Engineer: Which surface of the target does this 94-residue minibinder cover? The target is a Succiniclasticum transposase/invertase of the TIGR01784 family, possibly just one domain.

Target sequence: MTWEMDLKIIQEDAEKKGEKRGEKKGRLAGKKEKAIEIAKSLKEKGKLSDYEIAEVTALPLREVAAL

Starting binder: SLPMEVLYDNAKDLDEAIDTFEHIADVHEDKMKDPDLRKLILKTYKAFRKYAKKVLKDKKLSKKQKRRIIKKAFVKAGNAILRLAKIDAALAAQ

A model of the two together, with the target as the first chain:
């Protein structure tokens, strides 16, 4: 299927277009609450380390560890 | 890889897996500092969603085949998002 080619192109573009950027940081409260719910569920399963959970959910490691 | 496989298996069904993917893409996008990388995360999510919807509508595929195909797509696209996050972190360190 062509979607794998689309994904490869997206990745290649990212690696070639690394240059300076203006930046903006934003986070909706609802998005963080959902990420915390997912992290709690992943901790209950016990298959991932806190580091791996933090990486996947984009949560700070300290917050995952405290869950 | 393993973390994205575990994330997929954490979802109760295909609808929840797609919702989980959207949410994870959104939180990674919000954390990213590079605006072009934010656009690439959005493209990654849109490509996954388009493909997943195509698979769900394919009458020639069994439910088991749909789950297997979408899991592979979820893991590939999810790992792509993690790689974009890595690139963003590397740019921020410069």
């Amino acid at each position: 299927m062509t979607w794998e080619m689309d994904l490869k192109i997206i990745q290649e573009d990212a690696e070639k277009k690394g240059e300076k950027r203006g930046e903006k940081k934003g986070r909706l409260a609802g998005k963080k609450e959902k990420a915390i719910e997912i992290a709690k569920s992943l901790k209950e399963k016990g298959k991932l380390s806190d580091y791996e959970i933090a990486e996947v959910t984009a949560l700070p490691l300290r917050e995952v560890a405290a869950l | 890889s393993l973390p994205m496989e575990v994330l997929y298996d954490n979802a109760k069904d295909l609808d929840e897996a797609i919702d989980t993917f959207e949410h994870i893409a959104d939180v990674h996008e919000d954390k990213m500092k590079d605006p072009d990388l934010r656009k690439l995360i959005l493209k990654t999510y849109k490509a996954f969603r388009k493909y997943a919807k195509k698979v769900l509508k394919d009458k020639k595929l069994s439910k088991k085949q749909k789950r297997r195909i979408i899991k592979k797509a979820f893991v590939k696209a999810g790992n792509a998002i993690l790689r974009l996050a890595k690139i963003d972190a590397a740019l921020a360190a410069q």

Analyst: Mainly a largely helical stretch from target K31 to A58, where lysines and glutamates mix with nonpolar residues. Binder helices 1 and 2 cover most of it, helix 4 touches target E55, and helix 3 reaches target I10. All the structures and binding effects we discuss are computed, not measured.

Engineer: Does N10Y+K43V make this a better binder?

Analyst: No, it is predicted to be no different, so the start remains the working design. In helix 1, tyrosine gives up asparagine's hydrogen bond to target S41 and rests against target I38 and S41, perhaps an even trade. Valine keeps the contact with target I10.

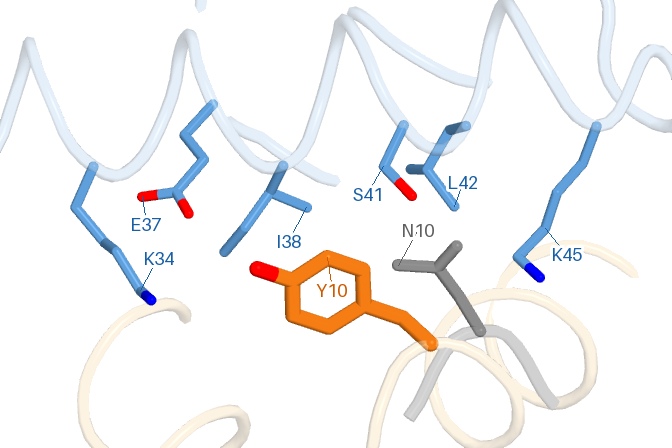
N10Y, with the old side chain gray, the new one orange and target residues, including I38, S41, L42 and K45, blue. The close-ups each come from a single predicted structure, whose polar contacts are dashed; a bond that most other predictions lack is treated as absent in the text.

Engineer: I'm tempted to drop N10H+L82E. Would I miss a better binder?

Analyst: No, drop it; predicted binding declines. Binder N10 normally bonds to target S41, and binder L82 lies against target E55, but this variant cannot be placed reliably. Glutamate might repel E55, though neither substitution can be blamed alone.

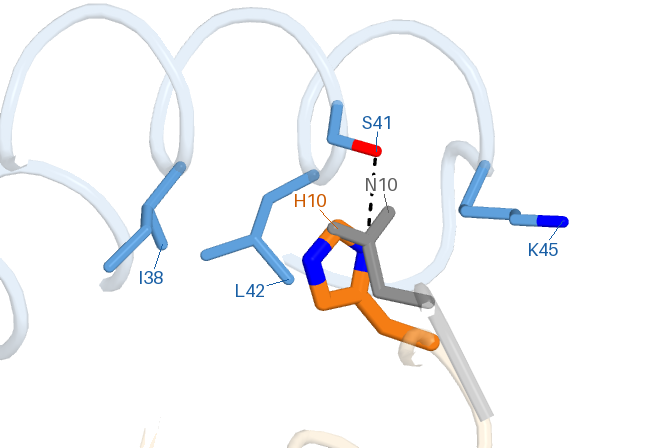
N10H beside target I38, S41, L42 and K45.

Engineer: Can you help me understand how D26M+K76R affects recognition?

Analyst: Modelled recognition looks essentially the same. Methionine meets target K31 as aspartate does, and position 76 exchanges a faint touch on target W3 for a salt bridge to target E4. The added contact brings no evident benefit, and neither substitution is kept.

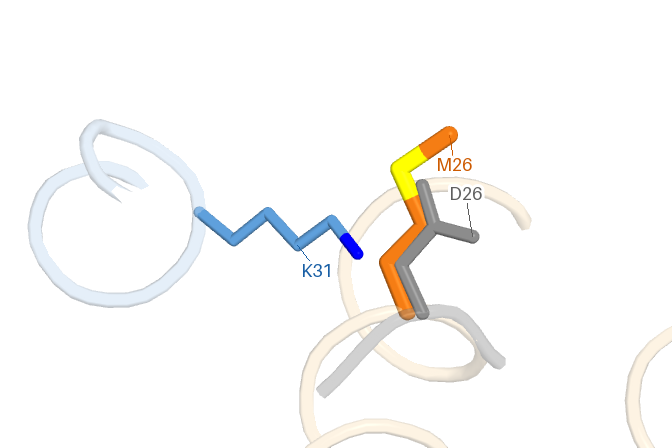
D26M beside target K31.

Engineer: Could V27A cost the binder some grip?

Analyst: No, the predicted grip tightens, and this becomes the working design. Valine in helix 2 presses against target K31 and A58, whereas alanine only grazes target A35, T57 and A58. Meanwhile binder I24 reaches target I38, and binder D34 and D36 meet target K17. The smaller side chain may let the helix settle more comfortably.

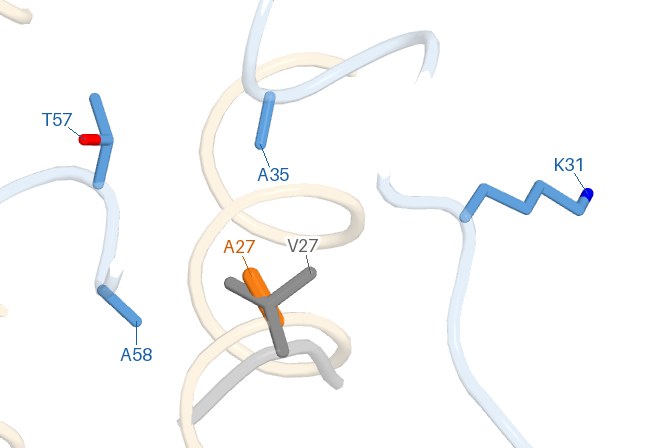
V27A among target K31, A35, T57 and A58.

Engineer: Does V6L+I24E improve on that?

Analyst: No, it is predicted to be far worse, with no dependable bound structure. In the working design, binder V6 contacts target K47 and L48, and binder I24 sits against target I38, V56 and T57. Burying a charge in that mostly nonpolar patch is a plausible cause, though the larger leucine may contribute.

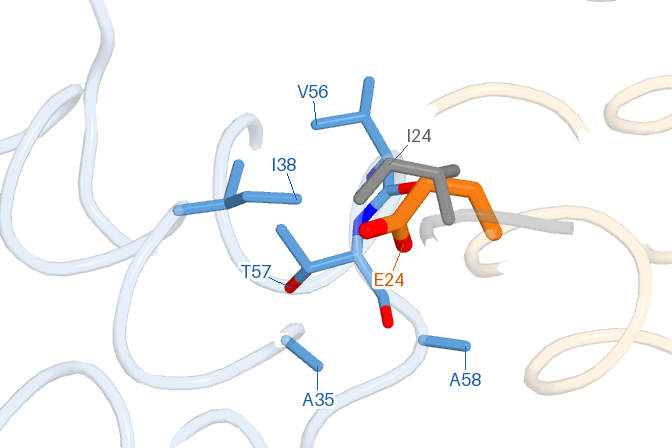
I24E with target A35, I38, V56, T57 and A58.

Engineer: Would leaving out E29Q+L82K mean missing a better binder?

Analyst: No, leave it out; computed binding declines. Position 29 goes from no stable contact to touching target L28. Lysine keeps leucine's contact with target E55 and adds a salt bridge to it. These apparent gains don't explain the decline.

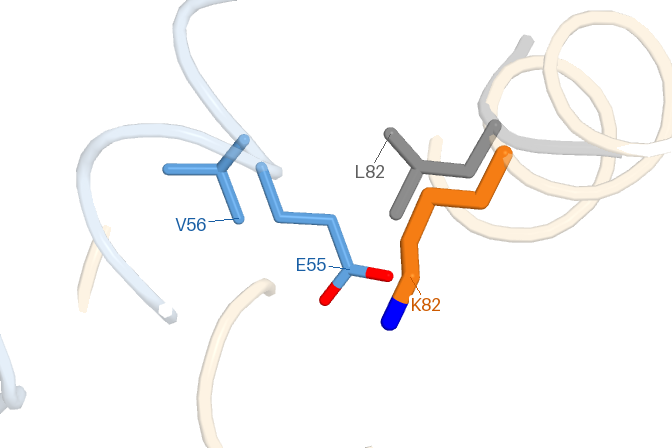
L82K beside target E55 and V56.

Engineer: I wonder what H23V does to recognition.

Analyst: Predicted recognition improves, so H23V joins V27A in the working design. Histidine in helix 2 contacts only target K34, while valine fits against target K34, A35 and I38. A compact nonpolar group seems to suit that patch, even though binder I24 loses target I38 and binder R83 loses a hydrogen bond to target Q11.

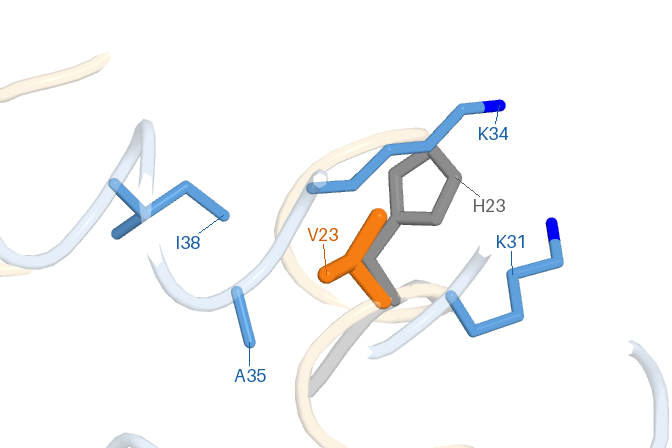
H23V among target K31, K34, A35 and I38.

Engineer: Could R38E+A73Y loosen the hold?

Analyst: No, the modelled hold stays as before, and the pair is set aside. Binder position 38 has no lasting target contact with either charge. Tyrosine at 73 lies against target W3, which alanine already reaches.

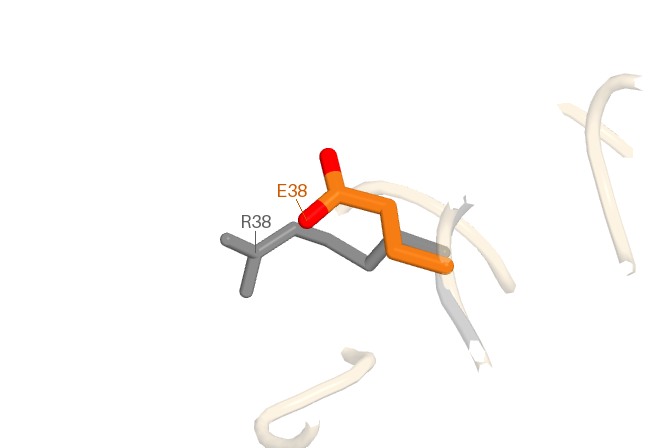
R38E, with the old binder laid onto the new pose and no target residue near enough to draw.

Engineer: Does K31Q in the binder make it better?

Analyst: No, it is predicted to be no different, so lysine stays. That helix 2 lysine leans on target A58 and glutamine only brushes it, suggesting that this contact matters little.

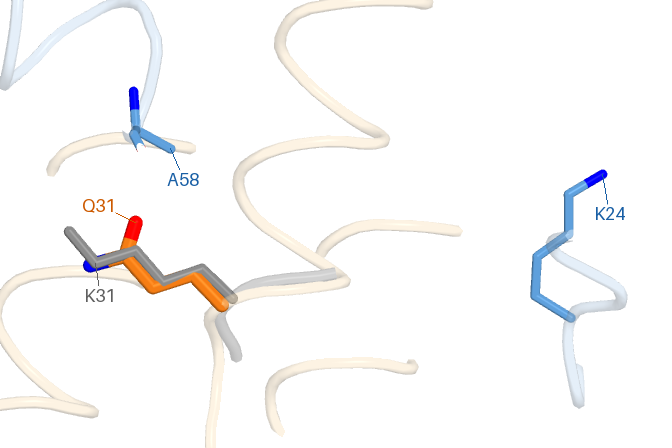
Binder K31Q with target K24 and A58.

Engineer: I'm inclined to drop E22Q+I24S. Would I lose a better binder?

Analyst: No, drop it; predicted binding falls sharply. Position 22 merely moves a glancing contact from target K31 to R27. Serine replaces isoleucine's packing against target V56 and T57 with a hydrogen bond to the V56 backbone, while binder H28 loses its own bond there. Both variants with a polar residue at 24 fare badly, suggesting a need for nonpolar bulk, although each carries a second substitution.

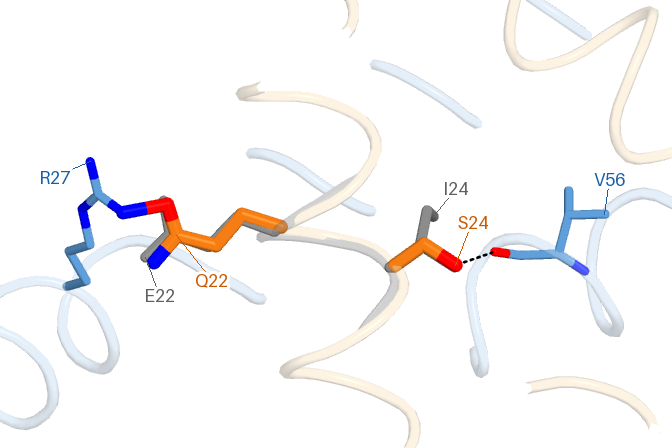
E22Q+I24S with target R27 and V56, the old binder laid onto the new pose.

Engineer: How does K33F affect recognition of the target?

Analyst: It looks essentially unchanged in the prediction, and the substitution is not kept. Neither lysine nor phenylalanine at this binder loop position engages the target consistently.

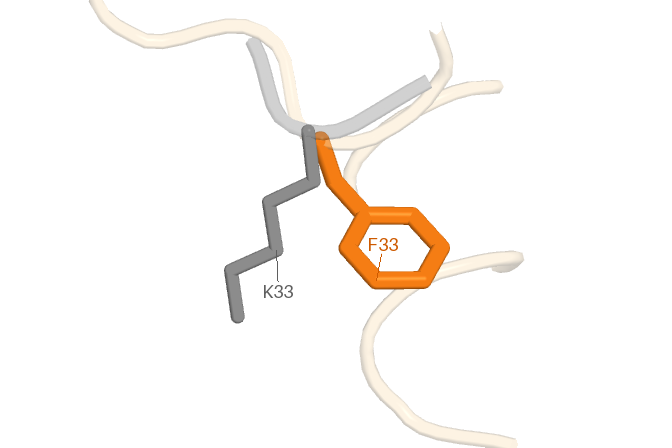
K33F, with the old binder overlaid on the new pose and no target residue close enough to show.

Engineer: Might D26S+K46L weaken the grip?

Analyst: No, the computed grip tightens, and both enter the working design. Aspartate in helix 2 forms salt bridges with target R27 and K31, while serine simply rests against K31. Position 46 in helix 3 has no sustained target contact before or after. The contacts don't account for the gain, and neither substitution can take sole credit.

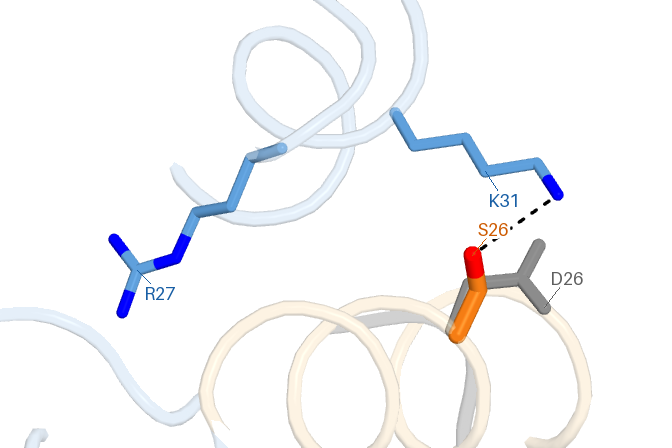
D26S beside target R27 and K31.

Engineer: Does A80N give a better binder?

Analyst: No, predicted binding is about the same, so alanine stays. In helix 4 it touches target Q11 and makes a backbone hydrogen bond to it. Asparagine loses both interactions, the binder shifts, and binder K43 and K76 lose target I10 and W3, respectively.

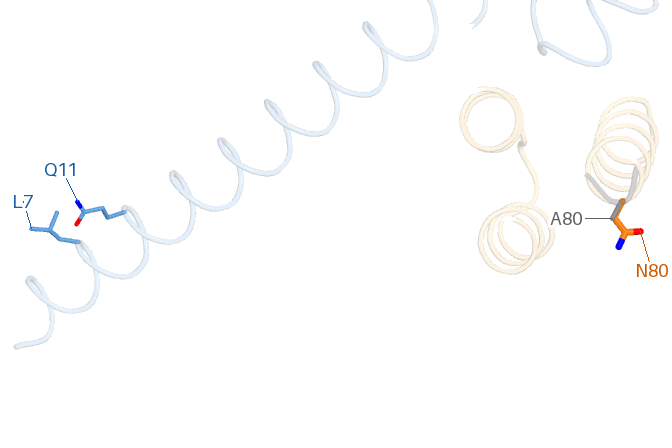
A80N near target L7 and Q11.

Engineer: If I take L84Y off the panel, do I miss an improvement?

Analyst: No, it is expected to bind about the same. Leucine skims target Q11 and A14, and tyrosine makes fuller contact with A14. Binder I24, however, loses target V56 and T57, which may offset that gain. The working design keeps leucine.

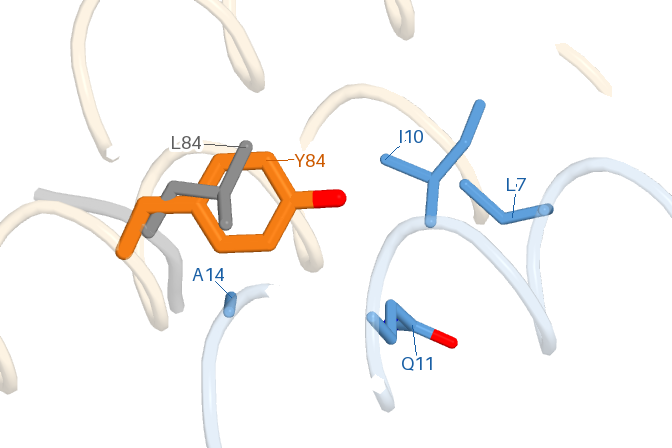
L84Y with target L7, I10, Q11 and A14.

Engineer: Could you explain the effect of R38I on recognition?

Analyst: Predicted recognition is much the same, and it isn't carried forward. Arginine in helix 3 puts a positive charge near target K25. Isoleucine removes that and nestles against target K25 and G26, but binder S26 loses target K31, so the changes may cancel.

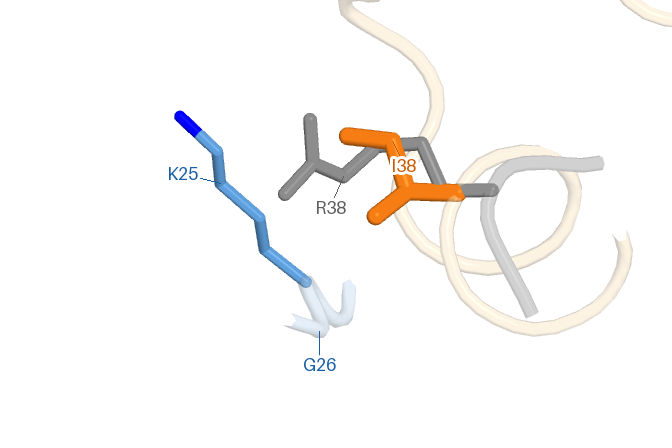
R38I beside target K25 and G26.

Engineer: Could D34N cost some grip?

Analyst: No, the modelled grip holds steady, and the working design is unchanged. The loop aspartate forms a salt bridge with target K17, while asparagine finds no regular partner. That bridge appears dispensable.

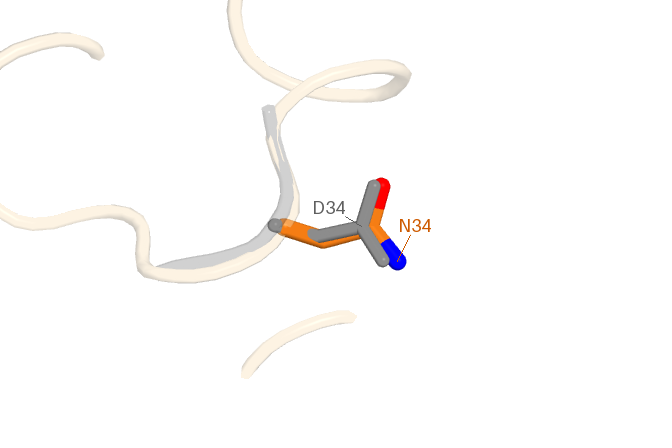
D34N, with the old binder superimposed on the new pose and no target residue within drawing range.

Engineer: Which design comes out best overall?

Analyst: The one carrying H23V+D26S+V27A+K46L. It is predicted to bind far better than the start, with a confidently modelled interface.

Final sequence: SLPMEVLYDNAKDLDEAIDTFEVIASAHEDKMKDPDLRKLILKTYLAFRKYAKKVLKDKKLSKKQKRRIIKKAFVKAGNAILRLAKIDAALAAQ

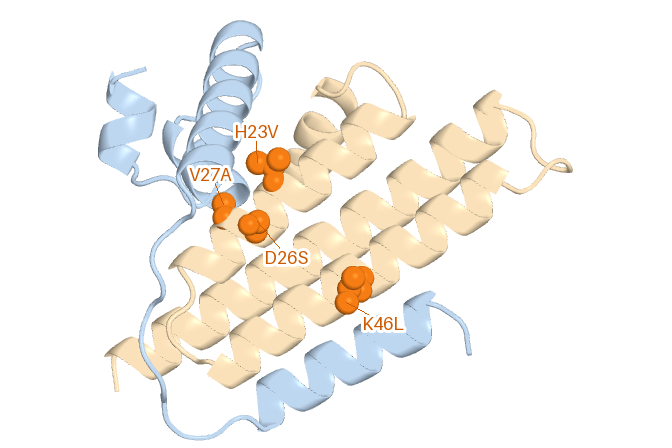
The whole final complex, with the target pale blue, the binder pale orange and side chains that differ from the start as orange spheres.

Engineer: So what does this target want from a binder?

Analyst: The predictions favor a close, mostly nonpolar fit along binder helix 2: compact valine at 23 against target K34, A35 and I38, isoleucine at 24 against target V56 and T57, and small alanine at 27. Serine at 26 and leucine at 46 are favored as a pair. Binder H28, never varied here, hydrogen-bonds to the backbone of target E55 and V56.

Around that centre, binder P3 and V6 cover target L48, and binder N10 bonds to target S41 and K45, though a variant with tyrosine there is tolerated. Helices 3 and 4 lie along the target from W3 to K17, and binder L82 meets target E55 and V56.

The predictions argue against polar or charged residues at 24 and either charge at 82, with the caution that this evidence comes from paired substitutions. They show no gain from extra aromatic bulk at 33, 73 or 84, and a salt bridge gained or lost is a poor guide to predicted binding.